# Substitutions in a minibinder against a Paenibacillus carrier domain-containing protein

The target was a carrier domain-containing protein from Paenibacillus.

Target sequence: MMDSKIFEIIKDVVNSYLLELDQVVVIESEVIYGNNKIEYALSSDEYMASISILQNLTYDFFVLDIESETAIVSKTEQFKEIDELFCDLKVDIASFANFKK

Starting binder sequence: SRRRRRRSRRRARFIKRLARIFARLLEEVEEVEEEEEEDEEEEEELLRILRKILWLLGVILERYLNWVSQ

Structure prediction before any mutation:
């Protein structure tokens, strides 16, 4: 079990990856809830996203289309290894950054 | 500058729209919670989605309100 270091590693991955994407995405919130989870709110002009990662590597990704008030992505996955989670995380952030109307 | 004023007006309209959506969804959540349960799993999934939307909208609205109050 990776206790206190896992959330700092996740923060490094998220922030480093956003730099690679030329920052079209804004981090509206980044909160660590004790030793339980880290949660992000991301925004663009027309969309918002929620990312939630629990200590047991449960990963939740949710995208709101603000104009239609609908969830256009809602997925929850459990990963055995954090590197697998990071692969999904990067794909999902990149996908969110490319949502346009 | 002119560019800054345009961004400020656009953001103000955006925040006002989010506040309207937030208030309407709060009412919807309360209505769902007050109704008798017919399908517990479907009701829980609907509430989960609505609460996620409310949380996301609340993040932006709270930052705006804190900024104004400083």
């Amino acid at each position: 079990m990776m206790d206190s270091k896992i959330f700092e590693i996740i923060k490094d991955v998220v922030n480093s990856y956003l730099l690679e994407l030329d920052q079209v995405v804004v981090i509206e919130s980044e909160v660590i809830y004790g030793n339980n989870k880290i949660e992000y709110a991301l925004s663009s002009d027309e969309y918002m996203a929620s990312i939630s990662i629990l200590q047991n590597l449960t990963y939740d990704f949710f995208v709101l289309d603000i104009e239609s008030e609908t969830a256009i992505v809602s997925k929850t996955e459990q990963f055995k290894e954090i590197d697998e989670l990071f692969c999904d995380l990067k794909v999902d952030i990149a996908s969110f950054a490319n949502f346009k109307k | 500058s002119r560019r800054r004023r345009r961004r400020s007006r656009r953001r103000a309209r955006f925040i006002k729209r989010l506040a309207r959506i937030f208030a309407r969804l709060l009412e919807e959540v309360e209505e769902v919670e007050e109704e008798e349960e017919e399908d517990e799993e479907e009701e829980e999934e609907l509430l989960r989605i609505l609460r996620k939307i409310l949380w996301l909208l609340g993040v932006i609205l709270e930052r705006y309100l804190n900024w104004v109050s400083q």

All structures and binding outcomes described here were computed, and none was measured in an assay.

## 1. R24->Y

In summary, R24->Y was a predicted setback. In the parent sequence, R24 on the binder's first helix formed a salt bridge with target E69. The mutant could not be placed on the target with confidence. Tyrosine can donate a hydrogen bond but has no positive charge, so the loss of charge pairing was a likely cause.

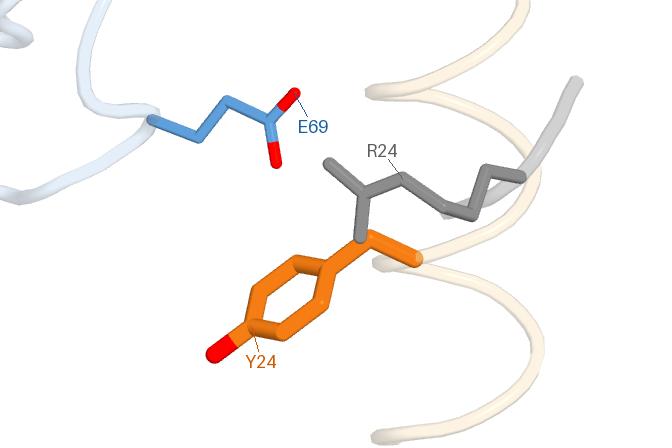
R24->Y beside target E69, with the old side chain in gray, the new one in orange and target residues in blue. Here and below, any dashes link polar atoms that lie close in one sampled model; some don't hold up in repeat predictions, and the text doesn't count them.

## 2. R24->V

Of the parent sequence and the R24->V mutant, the better predicted binder was the parent. Valine is too short and nonpolar to replace the salt bridge to target E69, and again no reliable pose emerged. Two very different uncharged residues had now fared poorly, which suggested that charge mattered more than size.

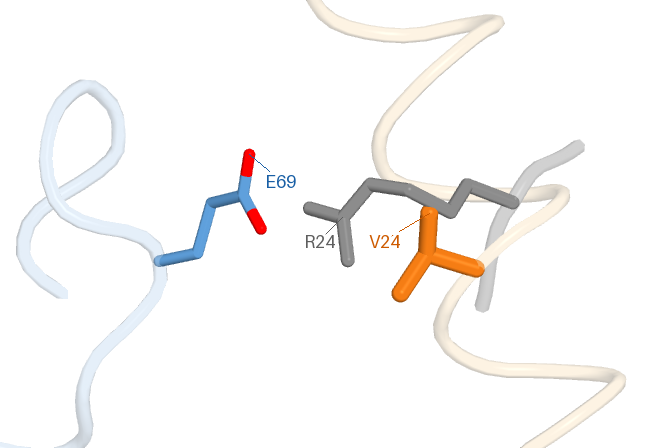
R24->V beside target E69.

## 3. A12->R

The A12->R mutant's computed affinity seemed about the same as that of the parent sequence. Neither residue made a lasting contact with the target from this first-helix position. The added charge apparently had no partner, and the substitution was not kept.

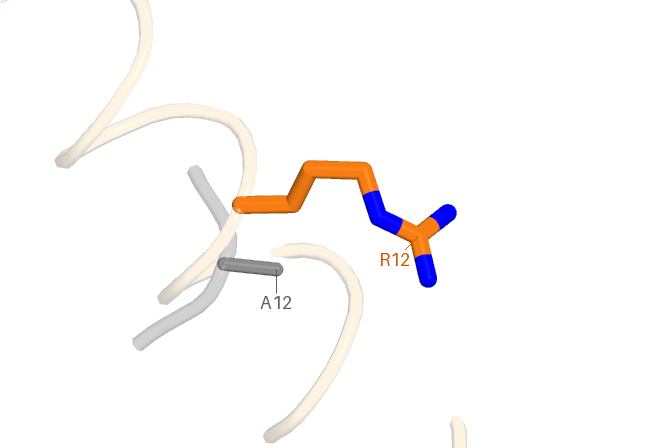
A12->R, with no target residue near enough to be drawn.

## 4. I53->R

With I53->R, predicted binding deteriorated sharply relative to the parent sequence. I53, on the binder's second helix, had rested against F62 and L64, nonpolar residues on a target strand. The mutant gave no dependable pose, probably because burying a charged group against such a surface is costly.

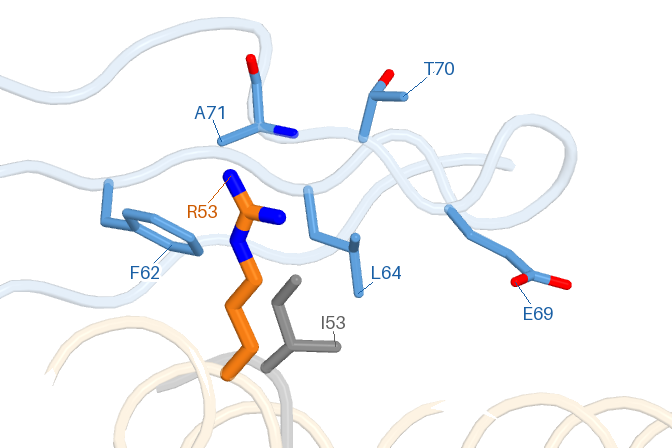
I53->R laid onto the earlier design's pose, with target F62, L64, E69, T70 and A71.

## 5. I21->V

The substitution I21->V was predicted to make the binder hold the target less well. I21, on the first helix, had packed against target E69, whose side chain has a nonpolar stem. Valine is only one carbon smaller, yet the mutant's placement was uncertain. The extra reach of isoleucine may have been needed to close this contact.

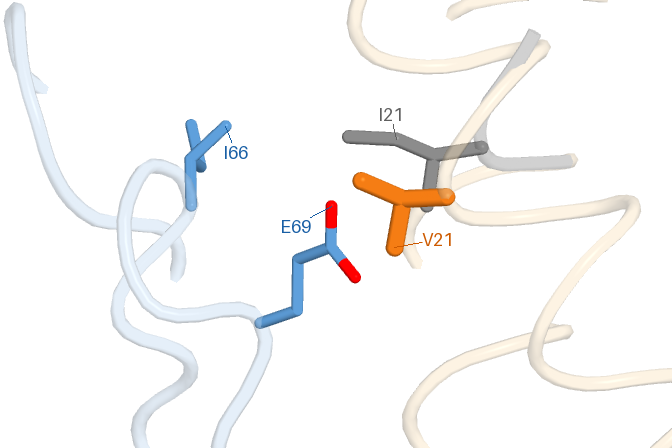
I21->V near target I66 and E69.

## 6. F14->H

Overall, F14->H was a large predicted improvement. F14, on the first helix, had packed only against target I66. Histidine kept that contact, added packing against target D45 and M48, and formed a hydrogen bond to the backbone of target S44. Elsewhere, binder R10 settled against target S44 and D45 and binder R17 against I66, while binder L56 lost contact with target A49 and S50.

Histidine offers a flat ring for packing together with nitrogens for hydrogen bonding. That combination plausibly suited a site where nonpolar side chains meet a polar loop. This mutant became the parent sequence.

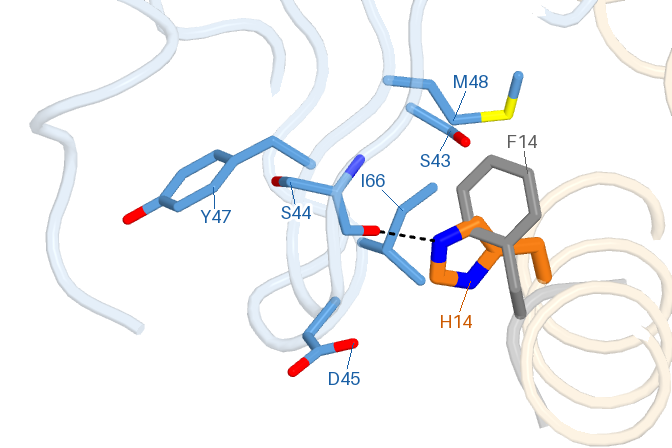
F14->H, with the old binder laid onto the new pose, among target S43, S44, D45, Y47, M48 and I66.

## 7. R63->K

Between the R63->K mutant and the parent sequence, neither was clearly the better predicted binder. R63, on the second helix, had packed against target E28, formed a salt bridge with it and hydrogen-bonded to its backbone. Lysine preserved the packing and the hydrogen bond, so the salt bridge appeared dispensable. R63 was retained.

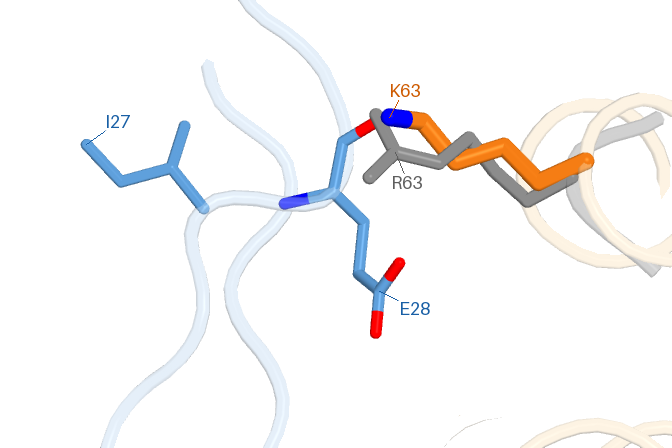
R63->K beside target I27 and E28.

## 8. R10->S

The R10->S mutant's predicted affinity appeared lower than that of the parent sequence. R10, on the first helix, had lain against target S44 and D45 and formed a salt bridge with D45. Serine only grazed D45. Because both bulk and charge were removed, this mutant alone could not show which mattered.

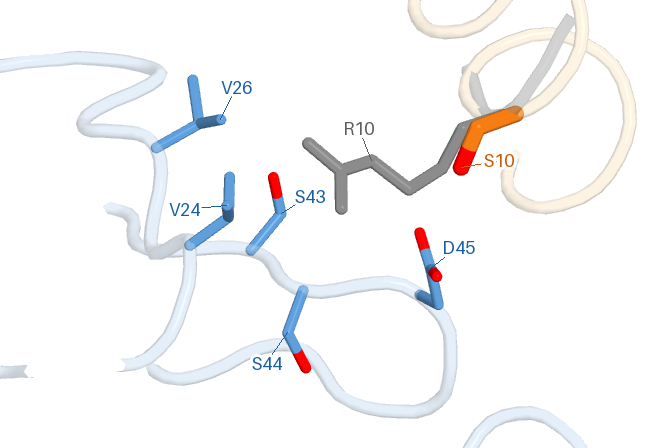
R10->S near target V24, V26, S43, S44 and D45.

## 9. I53->R

When I53->R was tried in the parent sequence carrying H14, predicted binding again deteriorated sharply. Isoleucine had packed against target F62, and arginine once more left the complex without a trustworthy pose. The gain on the first helix apparently could not offset a charge at this nonpolar site.

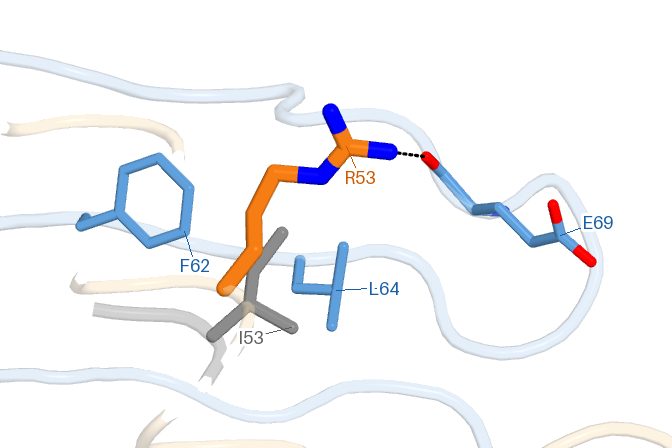
I53->R near target F62, L64 and E69.

## 10. R10->I

R10->I made the binder a better predicted partner for the target. Isoleucine gave up the salt bridge to target D45 and the contact with target S44, but still packed against D45. Binder R6, about one helical turn away, now formed a salt bridge with D45.

Taken with the serine result, this suggested that position 10 needed enough bulk to pack against the loop, while a neighbor could supply the charge. The mutant, carrying I10 and H14, became the parent sequence.

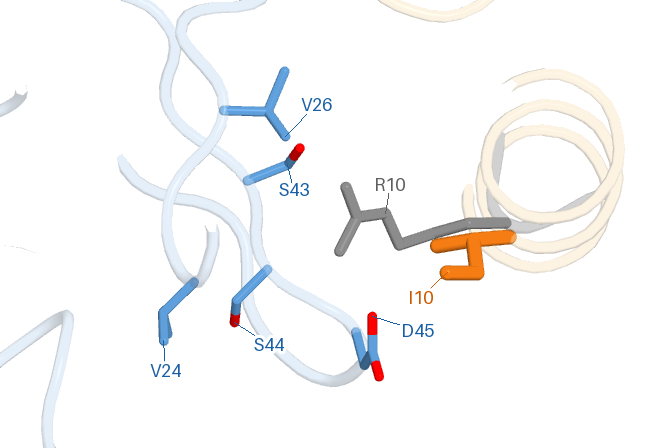
R10->I near target V24, V26, S43, S44 and D45.

## 11. I53->S

On balance, I53->S was a large predicted setback. Serine made only faint contact with target F62 and L64, where isoleucine had packed. Binder L56 gained contacts with target A49 and S50, and binder L57 with L64. However, binder R6 lost its salt bridge to target D45, and binder H14 lost both its hydrogen bond to target S44 and its packing against M48.

A small polar residue and a large charged one had both fared badly here. Nonpolar bulk at position 53 therefore seemed to help seat both helices.

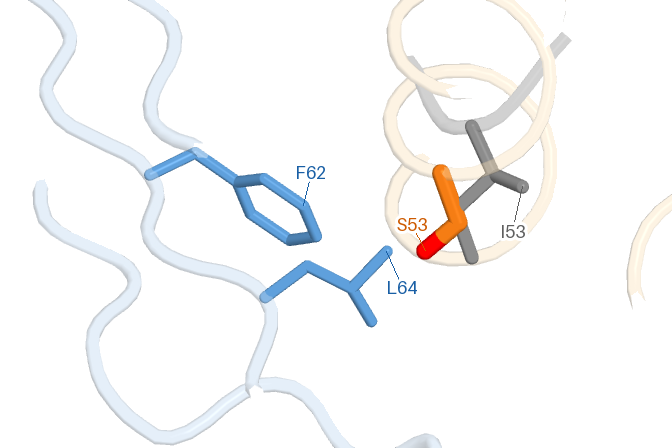
I53->S beside target F62 and L64.

## 12. R3->T

Comparing the R3->T mutant with the parent sequence, the predictions favored neither. R3, near the start of the first helix, had formed a hydrogen bond with target Q23, whereas threonine made no persistent contact. That peripheral bond apparently contributed little, and the parent was unchanged.

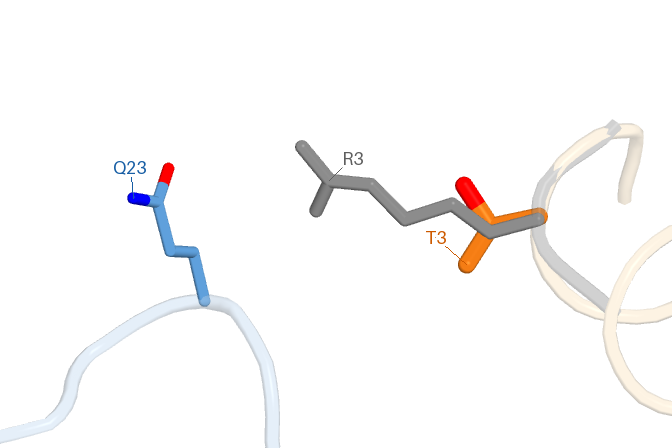
R3->T near target Q23.

## 13. R24->K

The R24->K mutant seemed to match the parent sequence in predicted affinity. Lysine kept the salt bridge with target E69 but lost the hydrogen bond that arginine now made to the E69 backbone. Set beside the tyrosine and valine results, this pointed to positive charge as the important feature. R24 stayed in place.

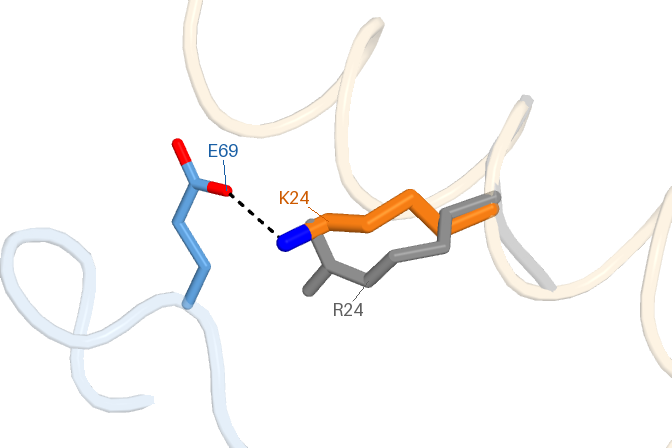
R24->K beside target E69.

## 14. R3->F

With R3->F, predicted binding held steady relative to the parent sequence. Like threonine, phenylalanine lost the hydrogen bond to target Q23 and found no stable contact in its place. The position appeared tolerant of quite different side chains, and the substitution was not adopted.

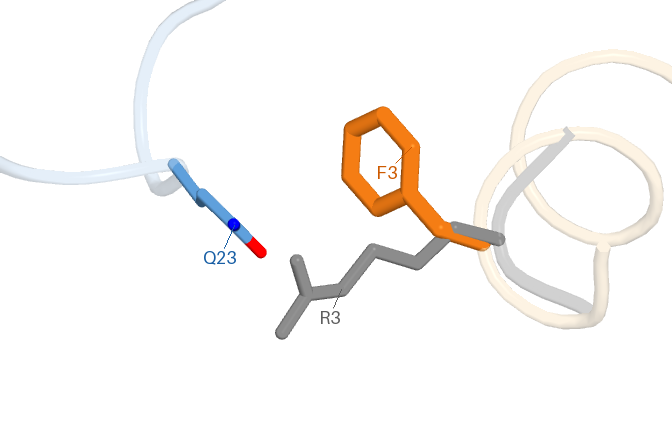
R3->F near target Q23.

## 15. R17->F

R17->F was predicted to make the binder bind far worse. From the first helix, R17 had packed against target I66 and E69, hydrogen-bonded to the backbone of target E67 and formed a salt bridge with E69. The mutant had no convincing pose. Phenylalanine can pack but can make neither polar interaction, which probably accounted for the loss.

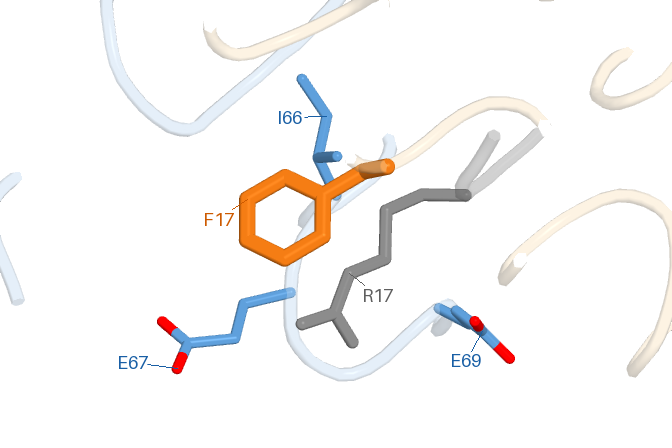
R17->F among target I66, E67 and E69.

## 16. W55->K

In sum, W55->K was predicted to be a neutral change. W55, on the second helix, had covered target strand residues E39, Y40, A41 and S50. Lysine instead formed a salt bridge with E39 and a hydrogen bond with target Y33. These polar contacts may have compensated for the lost packing, but the substitution was not carried forward.

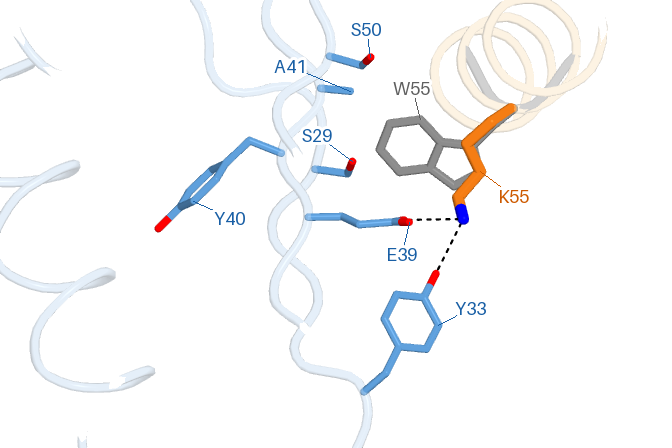
W55->K near target Y33, E39, Y40, A41 and S50.

## 17. W55->Q

Of the W55->Q mutant and the parent sequence, neither had a clear edge in predicted binding. Glutamine kept the packing against target E39 and hydrogen-bonded to target S50, which binder L56 now also contacted. This partly polar surface seemed to accept either a broad ring or a long polar side chain. W55 remained.

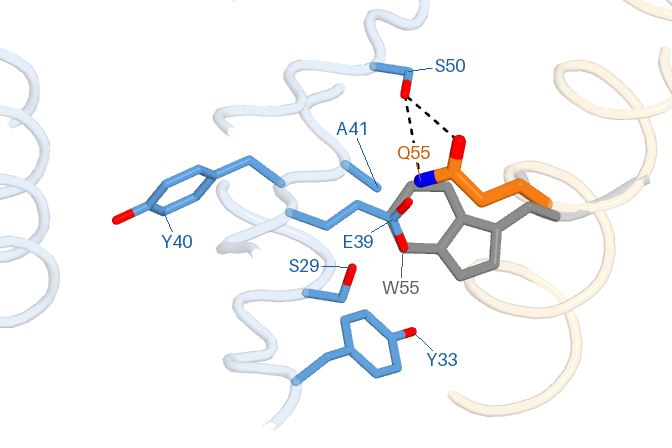
W55->Q near target Y33, E39, Y40, A41 and S50.

## 18. L18->M

The L18->M mutant's modelled affinity was seemingly no different from that of the parent sequence. L18, on the first helix, had packed against target I66. The more flexible methionine lay against target M48 and L64 instead, and binder L56 gained contact with target S50. One nonpolar contact had apparently been traded for a comparable one, and L18 was kept.

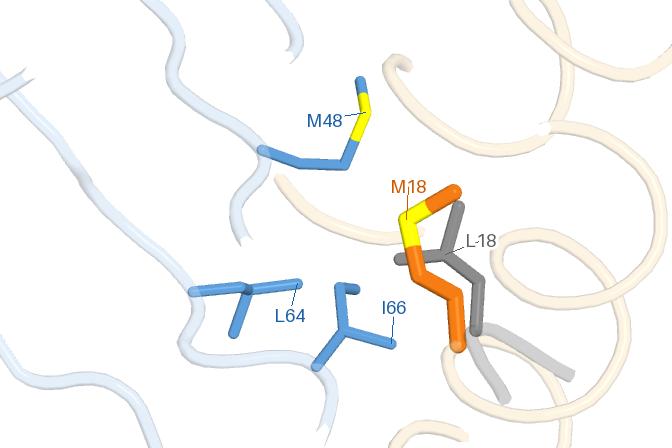
L18->M among target M48, L64 and I66.

## 19. E45->N

With E45->N, predicted binding stayed level with that of the parent sequence. Binder E45, on the second helix, had only brushed target S74, and asparagine made no consistent contact. Little seemed to depend on this position, and the substitution was not retained.

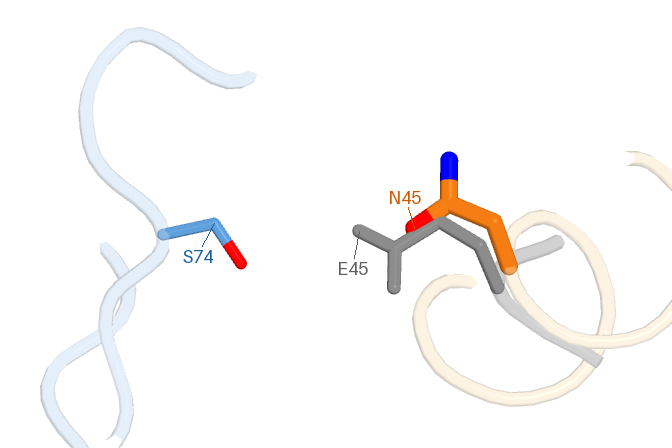
E45->N near target S74.

## The best design and what the target favored

The best design carried F14->H and R10->I. It had a confidently modelled interface and was predicted to bind far better than the starting sequence.

Final binder sequence: SRRRRRRSRIRARHIKRLARIFARLLEEVEEVEEEEEEDEEEEEELLRILRKILWLLGVILERYLNWVSQ

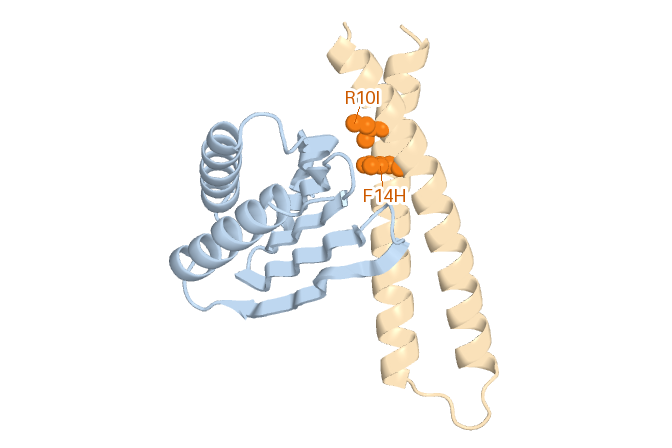
The final complex, with the target in pale blue, the binder in pale orange and the side chains that differ from the start as orange spheres.

The predictions favored a nonpolar core bordered by well-placed polar groups. Binder position 53 needed a hydrophobic side chain such as isoleucine against target F62 and L64. Binder I49, K52, L56, V59 and I60 extended the second helix's contact with the target strands, although none was varied.

On the first helix, the predictions favored histidine at position 14, packing against target M48 and I66 while bonding to the S44 backbone, and isoleucine at position 10 against target D45. Around target E69, they favored arginine at binder position 17, isoleucine at 21 and a positive charge at 24. Binder positions 3, 12, 18, 45, 55 and 63 tolerated the substitutions tried, without clear gain.

The changes to avoid, according to the predictions, were a charged or small polar residue at binder position 53, loss of the positive side chain at 17 or 24, and shortening to serine at 10 or valine at 21.